# Substitutions in a minibinder against rice RNA helicase 28

The target is the helicase ATP-binding domain of DEAD-box ATP-dependent RNA helicase 28 from Oryza sativa subsp. japonica.

Target sequence: IPLALTGRDICGSAITGSGKTAAFSLPVLERLLFRPKRVPAIRVLILTPTRELAAQVHSMIEKLAQFTDIRCCLIVGGLSTKVQEVALRSMPDIVVATPGRIIDHLRNSLSVGLEDLAILILDEADRLLELGFSAEIQELIRMCPRRRQTMLFSATMTEEINELVTLSLNKPVRL

Starting binder: DIIKKMKKVFKEIKSSDGKDKDELIKEFFKLMREFAKEIADDEGLSDDEFEMFVDQYQRILKRLLRN

Co-folded model of the target and the binder:
């Protein structure tokens, strides 16, 4: 996890609940301490396969960030689209999302974009692909800056995951 | 509970001076370690992972206290 502070892309094999959320959250927060605060922007996007996992990740980040001015937003299905539109227009520093809902917002809002994104995290990537989010993930990757840090975490390293790693990560450190 | 205690002490540090501030800072980081232990237990962190977590979070919080 100290390797995340180097800016290197990370490909980790981990089972959910093995300390992964805390492990990527602190490097994210430490990096955001040095963000240009005069320019509000979405700088971190964390993709999870389910709203339940997204809520867990969001809760952990809010606990860890409570003494900072870093803002984190939860963007998942089953919650009010209008409330989420307002939250996204405020330019939160971190978005924790499921792929379908965040892509809907990005497609339908001219004021919400990923052009300043510094970190992309794909959490439980094997499950993201198993649930059929491959197309959404590829679209999201195309909307992200090429110069970014990407972290991918997956319990299994299937052929499909290896293809996603090749597409989205640059010379990653394998954990 | 731990978080509430931490918030209270953090606020007191910002409004304090001198010797009171140093003691409050010591208390704050004692509470931070307790908070980190709760997270470590919930997430199943090893002892090495716990110490790495504490070191990193301490770095973050020290920067915030300098402001």
């Amino acid at each position: 996890i100290p390797l995340a502070l180097t800016g290197r892309d990370i490909c980790g094999s981990a089972i959910t609940g093995s300390g992964k959320t805390a492990a990527f959250s602190l490097p994210v927060l430490e990096r955001l301490l040095f963000r240009p605060k005069r320019v509000p922007a979405i700088r971190v996007l964390i993709l999870t396969p389910t709203r339940e996992l997204a809520a867990q990740v969001h809760s952990m980040i809010e606990k860890l960030a409570q003494f900072t001015d870093i803002r984190c937003c939860l963007i998942v299905g089953g919650l009010s689209t209008k409330v989420q539109e307002v939250a996204l227009r405020s330019m939160p520093d971190i978005v924790v999302a499921t792929p379908g809902r965040i892509i809907d917002h990005l497609r339908n809002s001219l004021s919400v974009g990923l052009e300043d994104l510094a970190i992309l995290i794909l959490d439980e990537a094997d499950r993201l692909l198993e649930l059929g989010f491959s197309a959404e993930i590829q679209e999201l990757i195309r909307m992200c800056p090429r110069r970014r840090q990407t972290m991918l975490f997956s319990a299994t390293m299937t052929e499909e995951i290896n293809e996603l790693v090749t597409l989205s990560l640059n010379k990653p450190v394998r954990l | 509970d731990i978080i509430k205690k931490m918030k209270k002490v953090f606020k007191e540090i910002k409004s304090s001076d001198g010797k009171d501030k140093d003691e409050l800072i010591k208390e704050f980081f004692k509470l931070m370690r307790e908070f980190a232990k709760e997270i470590a237990d919930d997430e199943g962190l090893s002892d090495d992972e716990f110490e790495m977590f504490v070191d990193q979070y301490q770095r973050i919080l020290k920067r915030l206290l300098r402001n």

All structures and binding effects described here are computed predictions, not measurements.

## Trial 1

Binder F53 and Y57 touch target L26 and L64, Q56 hydrogen-bonds to target E30, and R63 meets target L33 and F34. What do F53->L, Q56->R, Y57->E and R63->H together do to binding?

Prediction: Greatly reduced binding. The binder cannot be placed reliably, and no single substitution can be blamed. The start remains the working design.

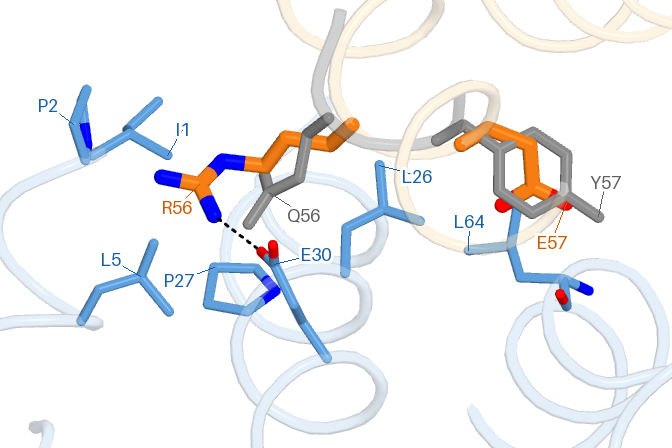
Q56->R and Y57->E near target L26, E30 and L64, with old side chains gray, new ones orange and target residues blue. The close-ups each come from a single predicted structure, whose polar contacts are dashed; a bond that most other predictions lack is treated as absent in the text.

## Trial 2

Binder L61 rests against target F67. Does L61->F tighten binding?

Prediction: No, binding is essentially unchanged, so L61 stays. The ring also meets target F67, apparently an equivalent hydrophobic contact, while binder I3 and F35 lose target K63 and L64, respectively.

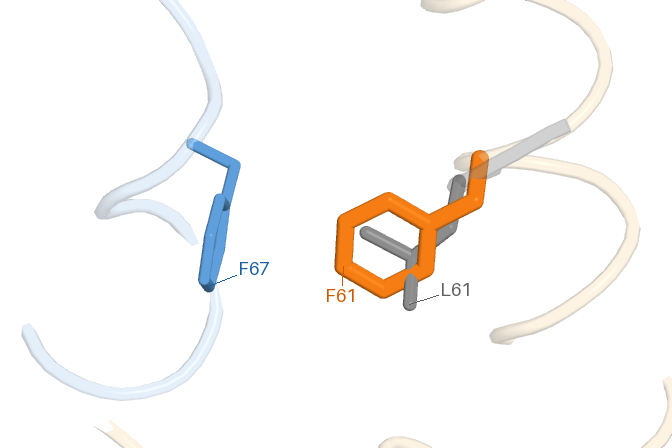
L61->F beside target F67.

## Trial 3

Binder Y57 touches target L26 and L64, hydrogen-bonding to the latter's backbone. How does Y57->W affect binding strength?

Prediction: Binding strength decreases. Tryptophan keeps these interactions, and the losses elsewhere match those tolerated in trial 2, so contacts do not explain the drop.

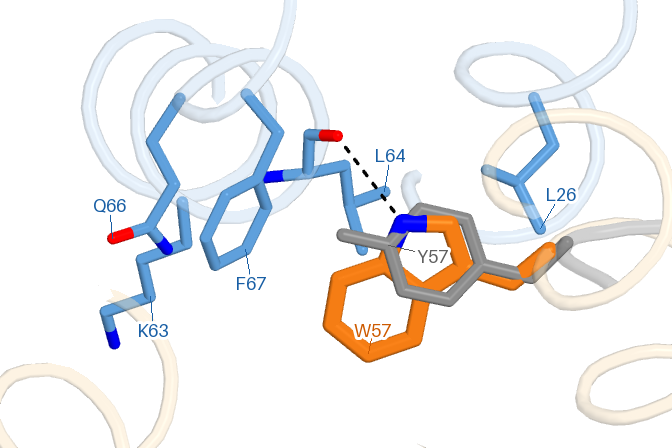
Y57->W near target L26 and L64.

## Trial 4

F35, in the binder's second helix, contacts target L64. What is the binding consequence of F35->H?

Prediction: Reduced binding. Histidine only grazes target K63 and Q66, and binder Y57 loses its hydrogen bond. A smaller, more polar ring probably supports this hydrophobic area less well.

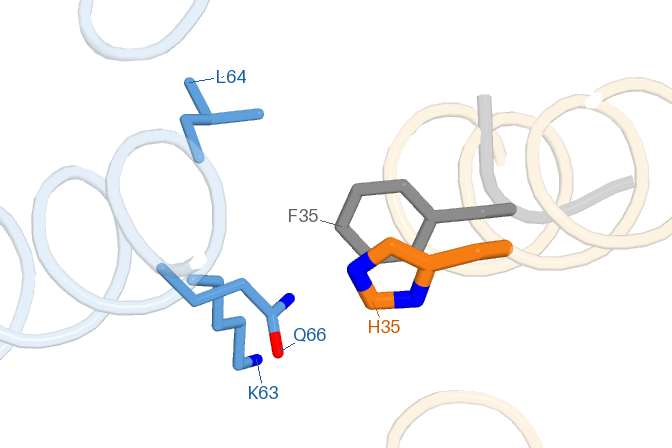
F35->H near target K63, L64 and Q66.

## Trial 5

Q56, in the binder's third helix, lies against target L26 and P27 and hydrogen-bonds to E30. Does the Q56->L variant bind more tightly?

Prediction: No; binding is much weaker. Leucine preserves the packing but cannot bond to target E30, suggesting that this polar interaction matters.

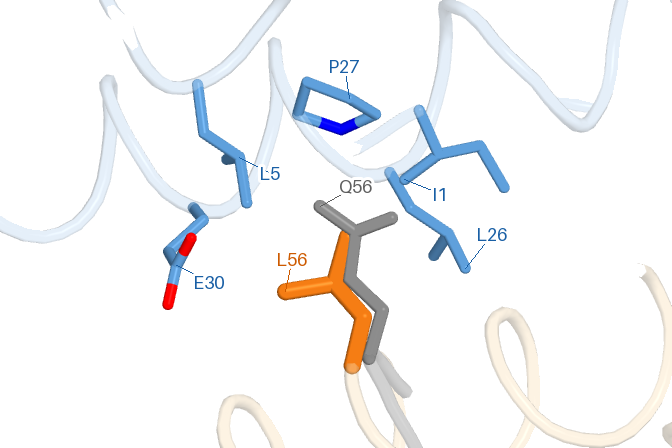
Q56->L near target L26, P27 and E30.

## Trial 6

The binder's own L64, late in its third helix, touches target F67 and T68. What impact does L64->V have?

Prediction: Binding strength increases, and this variant becomes the working design. The shorter valine retains only target T68, and binder I3 and F35 also shed contacts, which leaves the gain unexplained.

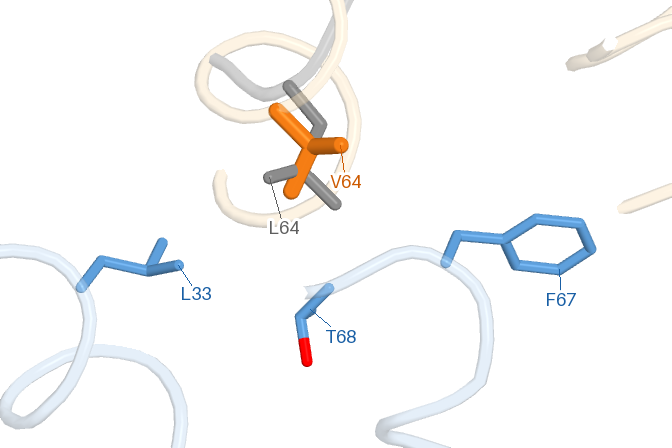
Binder L64->V near target L33, F67 and T68.

## Trial 7

Binder I3 brushes target Q66, F10 and L61 meet target F67, and F53 covers target A22, L26 and L64. What follows from I3->M, F10->L, F53->L and L61->S?

Prediction: Greatly reduced binding. M3 reaches target K63 and Q66 and L10 keeps target F67, but L53 retains only target L26 and S61 disengages. Thinner hydrophobic packing may contribute, as may the loss of binder Q56's hydrogen bond.

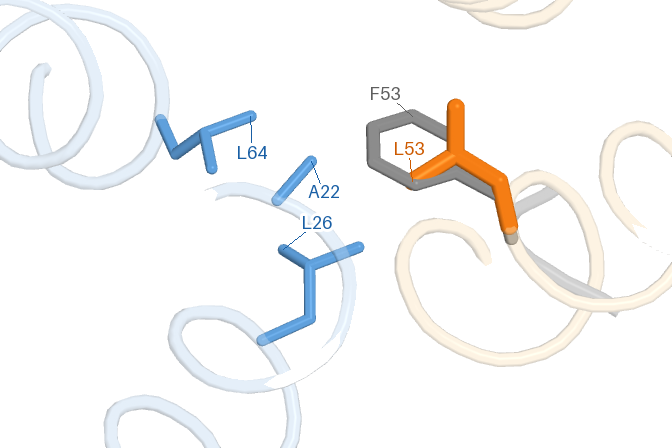
F53->L near target A22, L26 and L64.

## Trial 8

Binder Y57 lays its ring against target L26 and L64. Does Y57->E alone tighten binding?

Prediction: No; binding is far weaker. No dependable bound arrangement emerges, plausibly because burying a charge between leucines is costly.

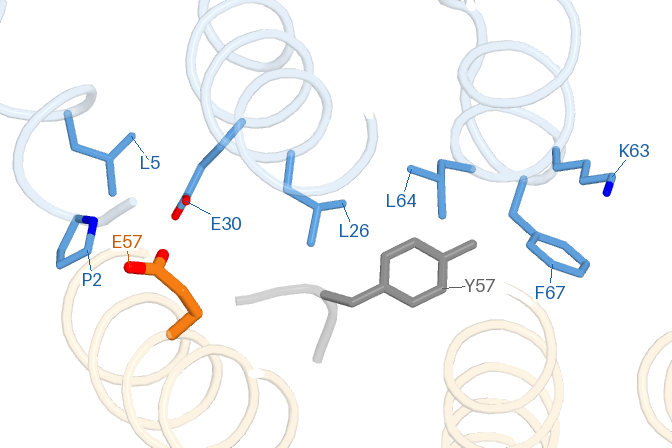
Y57->E, overlaid on the earlier design's pose, near target L26, L64 and F67.

## Trial 9

Binder E43 touches target G19 and M60, M52 target P2, F53 target A22, L26 and L64, and V64 target T68. How do E43->I, M52->W, F53->L and V64->R affect binding strength?

Prediction: It decreases sharply. I43 meets target S18 and M60, W52 target A22, A23 and L26, and R64 bonds to target F67's backbone. These contacts apparently cannot compensate as L53 retreats to target L26 alone and binder Q56 loses its hydrogen bond.

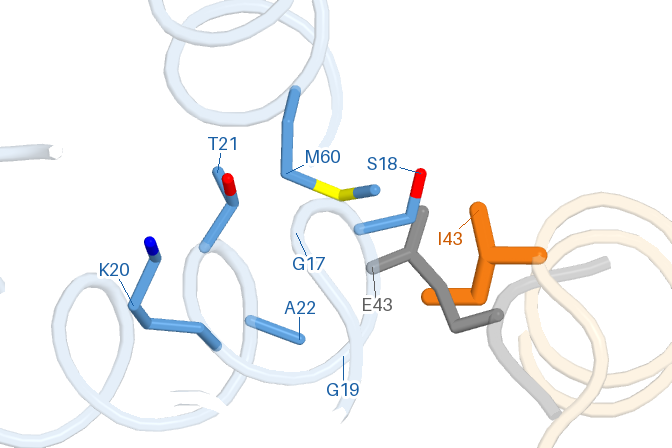
E43->I near target S18, G19 and M60.

## Trial 10

Binder loop residues D17 and N67 have no lasting target contact; Y57 meets target L26 and L64, and R63 target L33 and F34. What do D17->S, Y57->F, R63->Y and N67->Q do to binding?

Prediction: Essentially unaltered binding, so none is kept. The loop residues stay free, both rings preserve the packing, and binder V64 gains target F67. Y57's hydrogen bond disappears and may be dispensable, though the other substitutions could mask a cost.

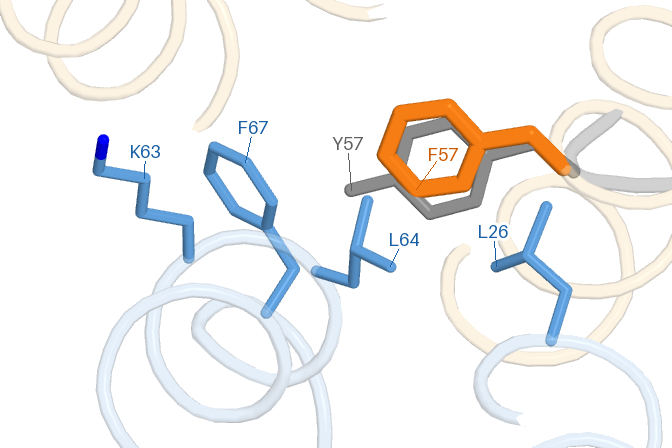
Y57->F near target L26 and L64.

## Trial 11

Binder R63 lies along target L33 and F34. Does the charge reversal R63->E tighten binding?

Prediction: No, binding is about the same, and R63 stays. Glutamate touches the same residues, suggesting that the side chain's carbon stem matters more than its charge.

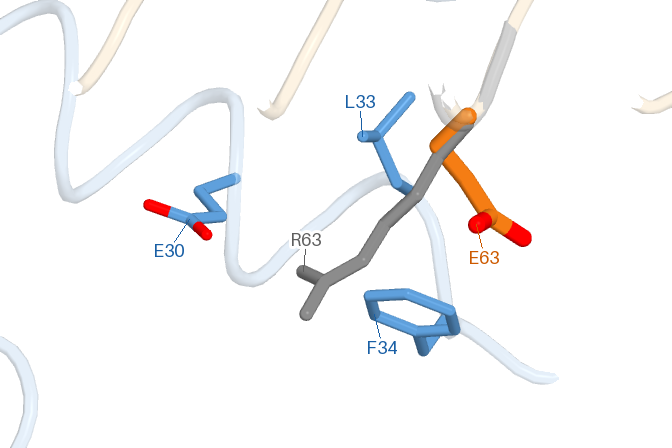
R63->E near target E30, L33 and F34.

## Trial 12

Binder Q56 contacts target L26 and P27 and bonds to E30. What impact does Q56->A have?

Prediction: Binding strength falls steeply. Alanine reaches only target L26, although binder I60 gains target L29. As with leucine, the missing hydrogen bond is a likely cause.

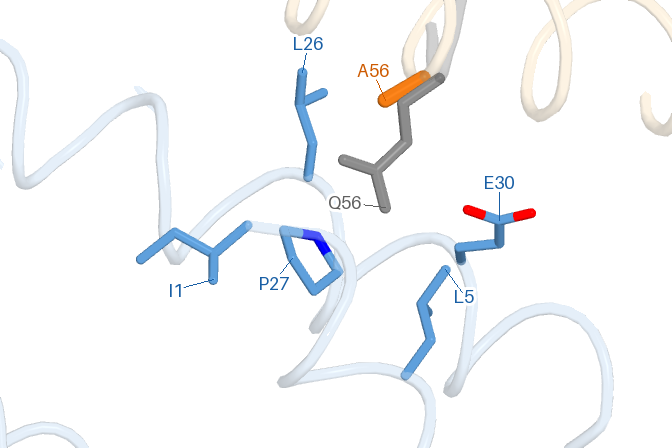
Q56->A near target L26, P27 and E30.

## Trial 13

Binder F10, F28 and L61, one from each helix, surround target F67, while E43 touches target G19 and M60. What follows from F10->M, F28->Y, E43->Q and L61->V?

Prediction: Greatly reduced binding. M10 and Y28 keep target F67, and Q43 bonds to the target backbone at S18 and G19. However, binder V61 and M6 lose target F67 and V64 loses target T68, so looser packing there may be responsible.

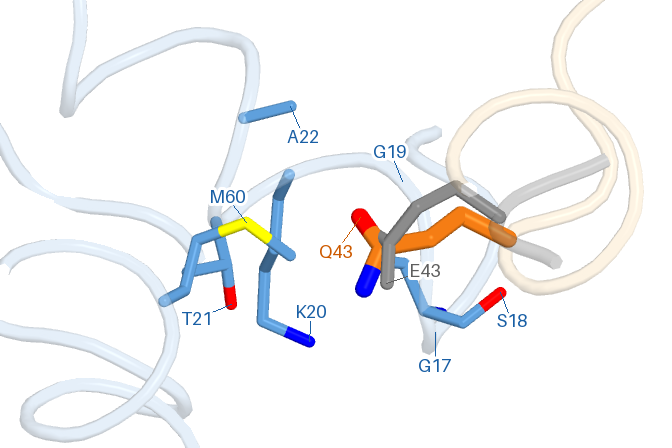
E43->Q near target S18, G19 and M60.

## Trial 14

With V64 in place, binder Q56 still touches target L26 and P27 and bonds to E30. Does Q56->L tighten binding in this background?

Prediction: No; binding is again much weaker. Leucine touches target L5, L26, P27 and E30, but broader packing seems no replacement for the hydrogen bond.

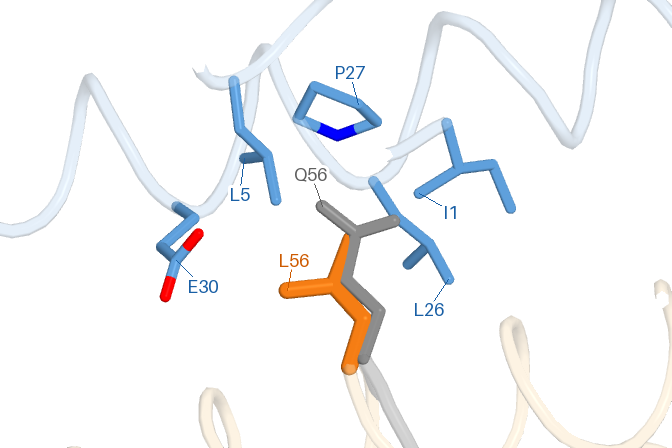
Q56->L near target L5, L26, P27 and E30.

## Trial 15

Binder F53, Q56 and Y57 converge on target L26, and L61 meets target F67. How do F53->D, Q56->N, Y57->F and L61->F affect binding strength?

Prediction: It decreases greatly. The binder docks differently: D53 skims target A23, N56 has no stable partner, and F57 and F61 move to a patch including target M151. Placing a charge on the hydrophobic face may help dislodge it.

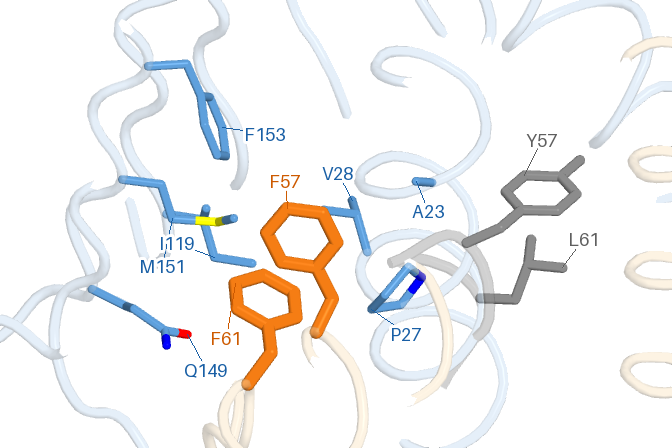
Y57->F and L61->F near target A23, P27, M151 and F153, with the old binder overlaid on the new pose.

## Trial 16

Binder F10 and L61 contact target F67, E43 target G19 and M60, and F53 target A22, L26 and L64. What is the consequence of F10->M, E43->K, F53->A and L61->V?

Prediction: Greatly reduced binding. The binder shifts, with M10 on target F67 and T68 and V61 on target P27. K43 disengages, A53 hardly reaches the target, and binder Q56 loses its contacts. Removing the F53 ring plausibly contributes.

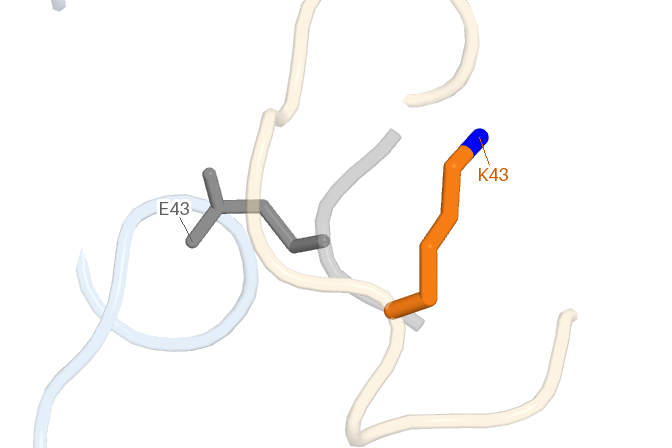
E43->K, with the old binder overlaid on the new pose and no target residue near enough to draw.

## Trial 17

I60, in the binder's third helix, nestles against target L26, E30 and L33. Does I60->T tighten binding?

Prediction: No; binding is far weaker. Threonine only brushes target E30 and L33, binder Q56 loses its hydrogen bond, and V64 loses target T68. This site probably needs hydrophobic bulk.

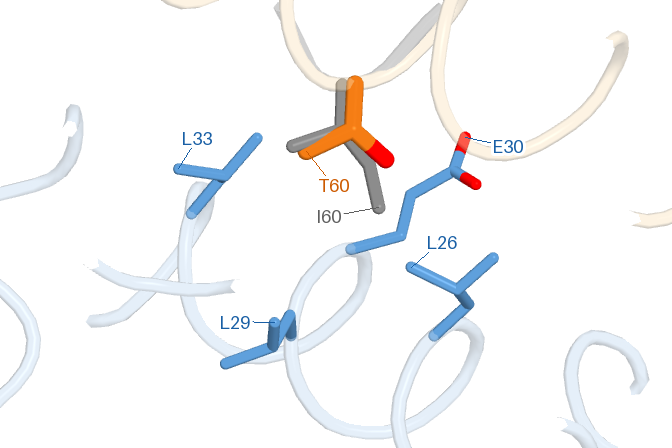
I60->T near target L26, L29, E30 and L33.

## Trial 18

Binder loop residue L45 grazes target G19, I60 meets target L26, E30 and L33, R63 meets target L33 and F34, and N67 has no steady partner. What impact do L45->M, I60->F, R63->L and N67->Q have?

Prediction: Binding strength increases, and all four are kept. M45 settles on target G19, F60 adds target L29 and T68, L63 moves to target E30, and Q67 bonds to target L33's backbone. Binder V64 gains target L33 and F67, while binder M52 and Q56 lose packing. Fuller filling of the site by F60 is a plausible reason, but no trial isolates it.

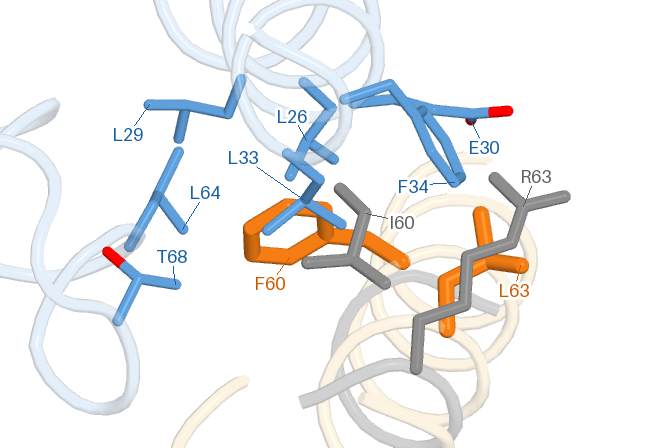
I60->F and R63->L near target L26, L29, E30, L33 and T68.

## What the predictions favor

The best design combines L45->M, I60->F, R63->L, L64->V and N67->Q. Its interface is confidently modelled, and it is predicted to bind far better than the start.

Final binder: DIIKKMKKVFKEIKSSDGKDKDELIKEFFKLMREFAKEIADDEGMSDDEFEMFVDQYQRFLKLVLRQ

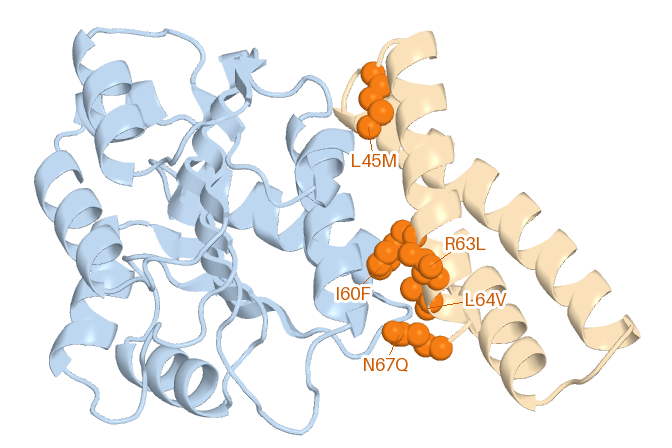
The final complex, with the target pale blue, the binder pale orange and side chains that differ from the start as orange spheres.

The predictions favor a broad hydrophobic face. Aromatic binder residues at 53 and 57 cover target L26 and L64, and a large nonpolar residue at 60 reaches target L29 and L33. Binder M6, F10, F28 and V64 enclose target F67. Valine is preferred to leucine at 64, and phenylalanine to histidine at 35. Glutamine is favored at 56, probably for its bond to target E30, although it is not among the final model's steady contacts.

Binder position 63 tolerates either charge, and 61 accepts leucine or phenylalanine. The predictions argue against glutamate or tryptophan at 57, threonine at 60, and leucine or alanine at 56. Shrinking F53 or L61 and replacing E43 also look unfavorable, though these appear only alongside other substitutions.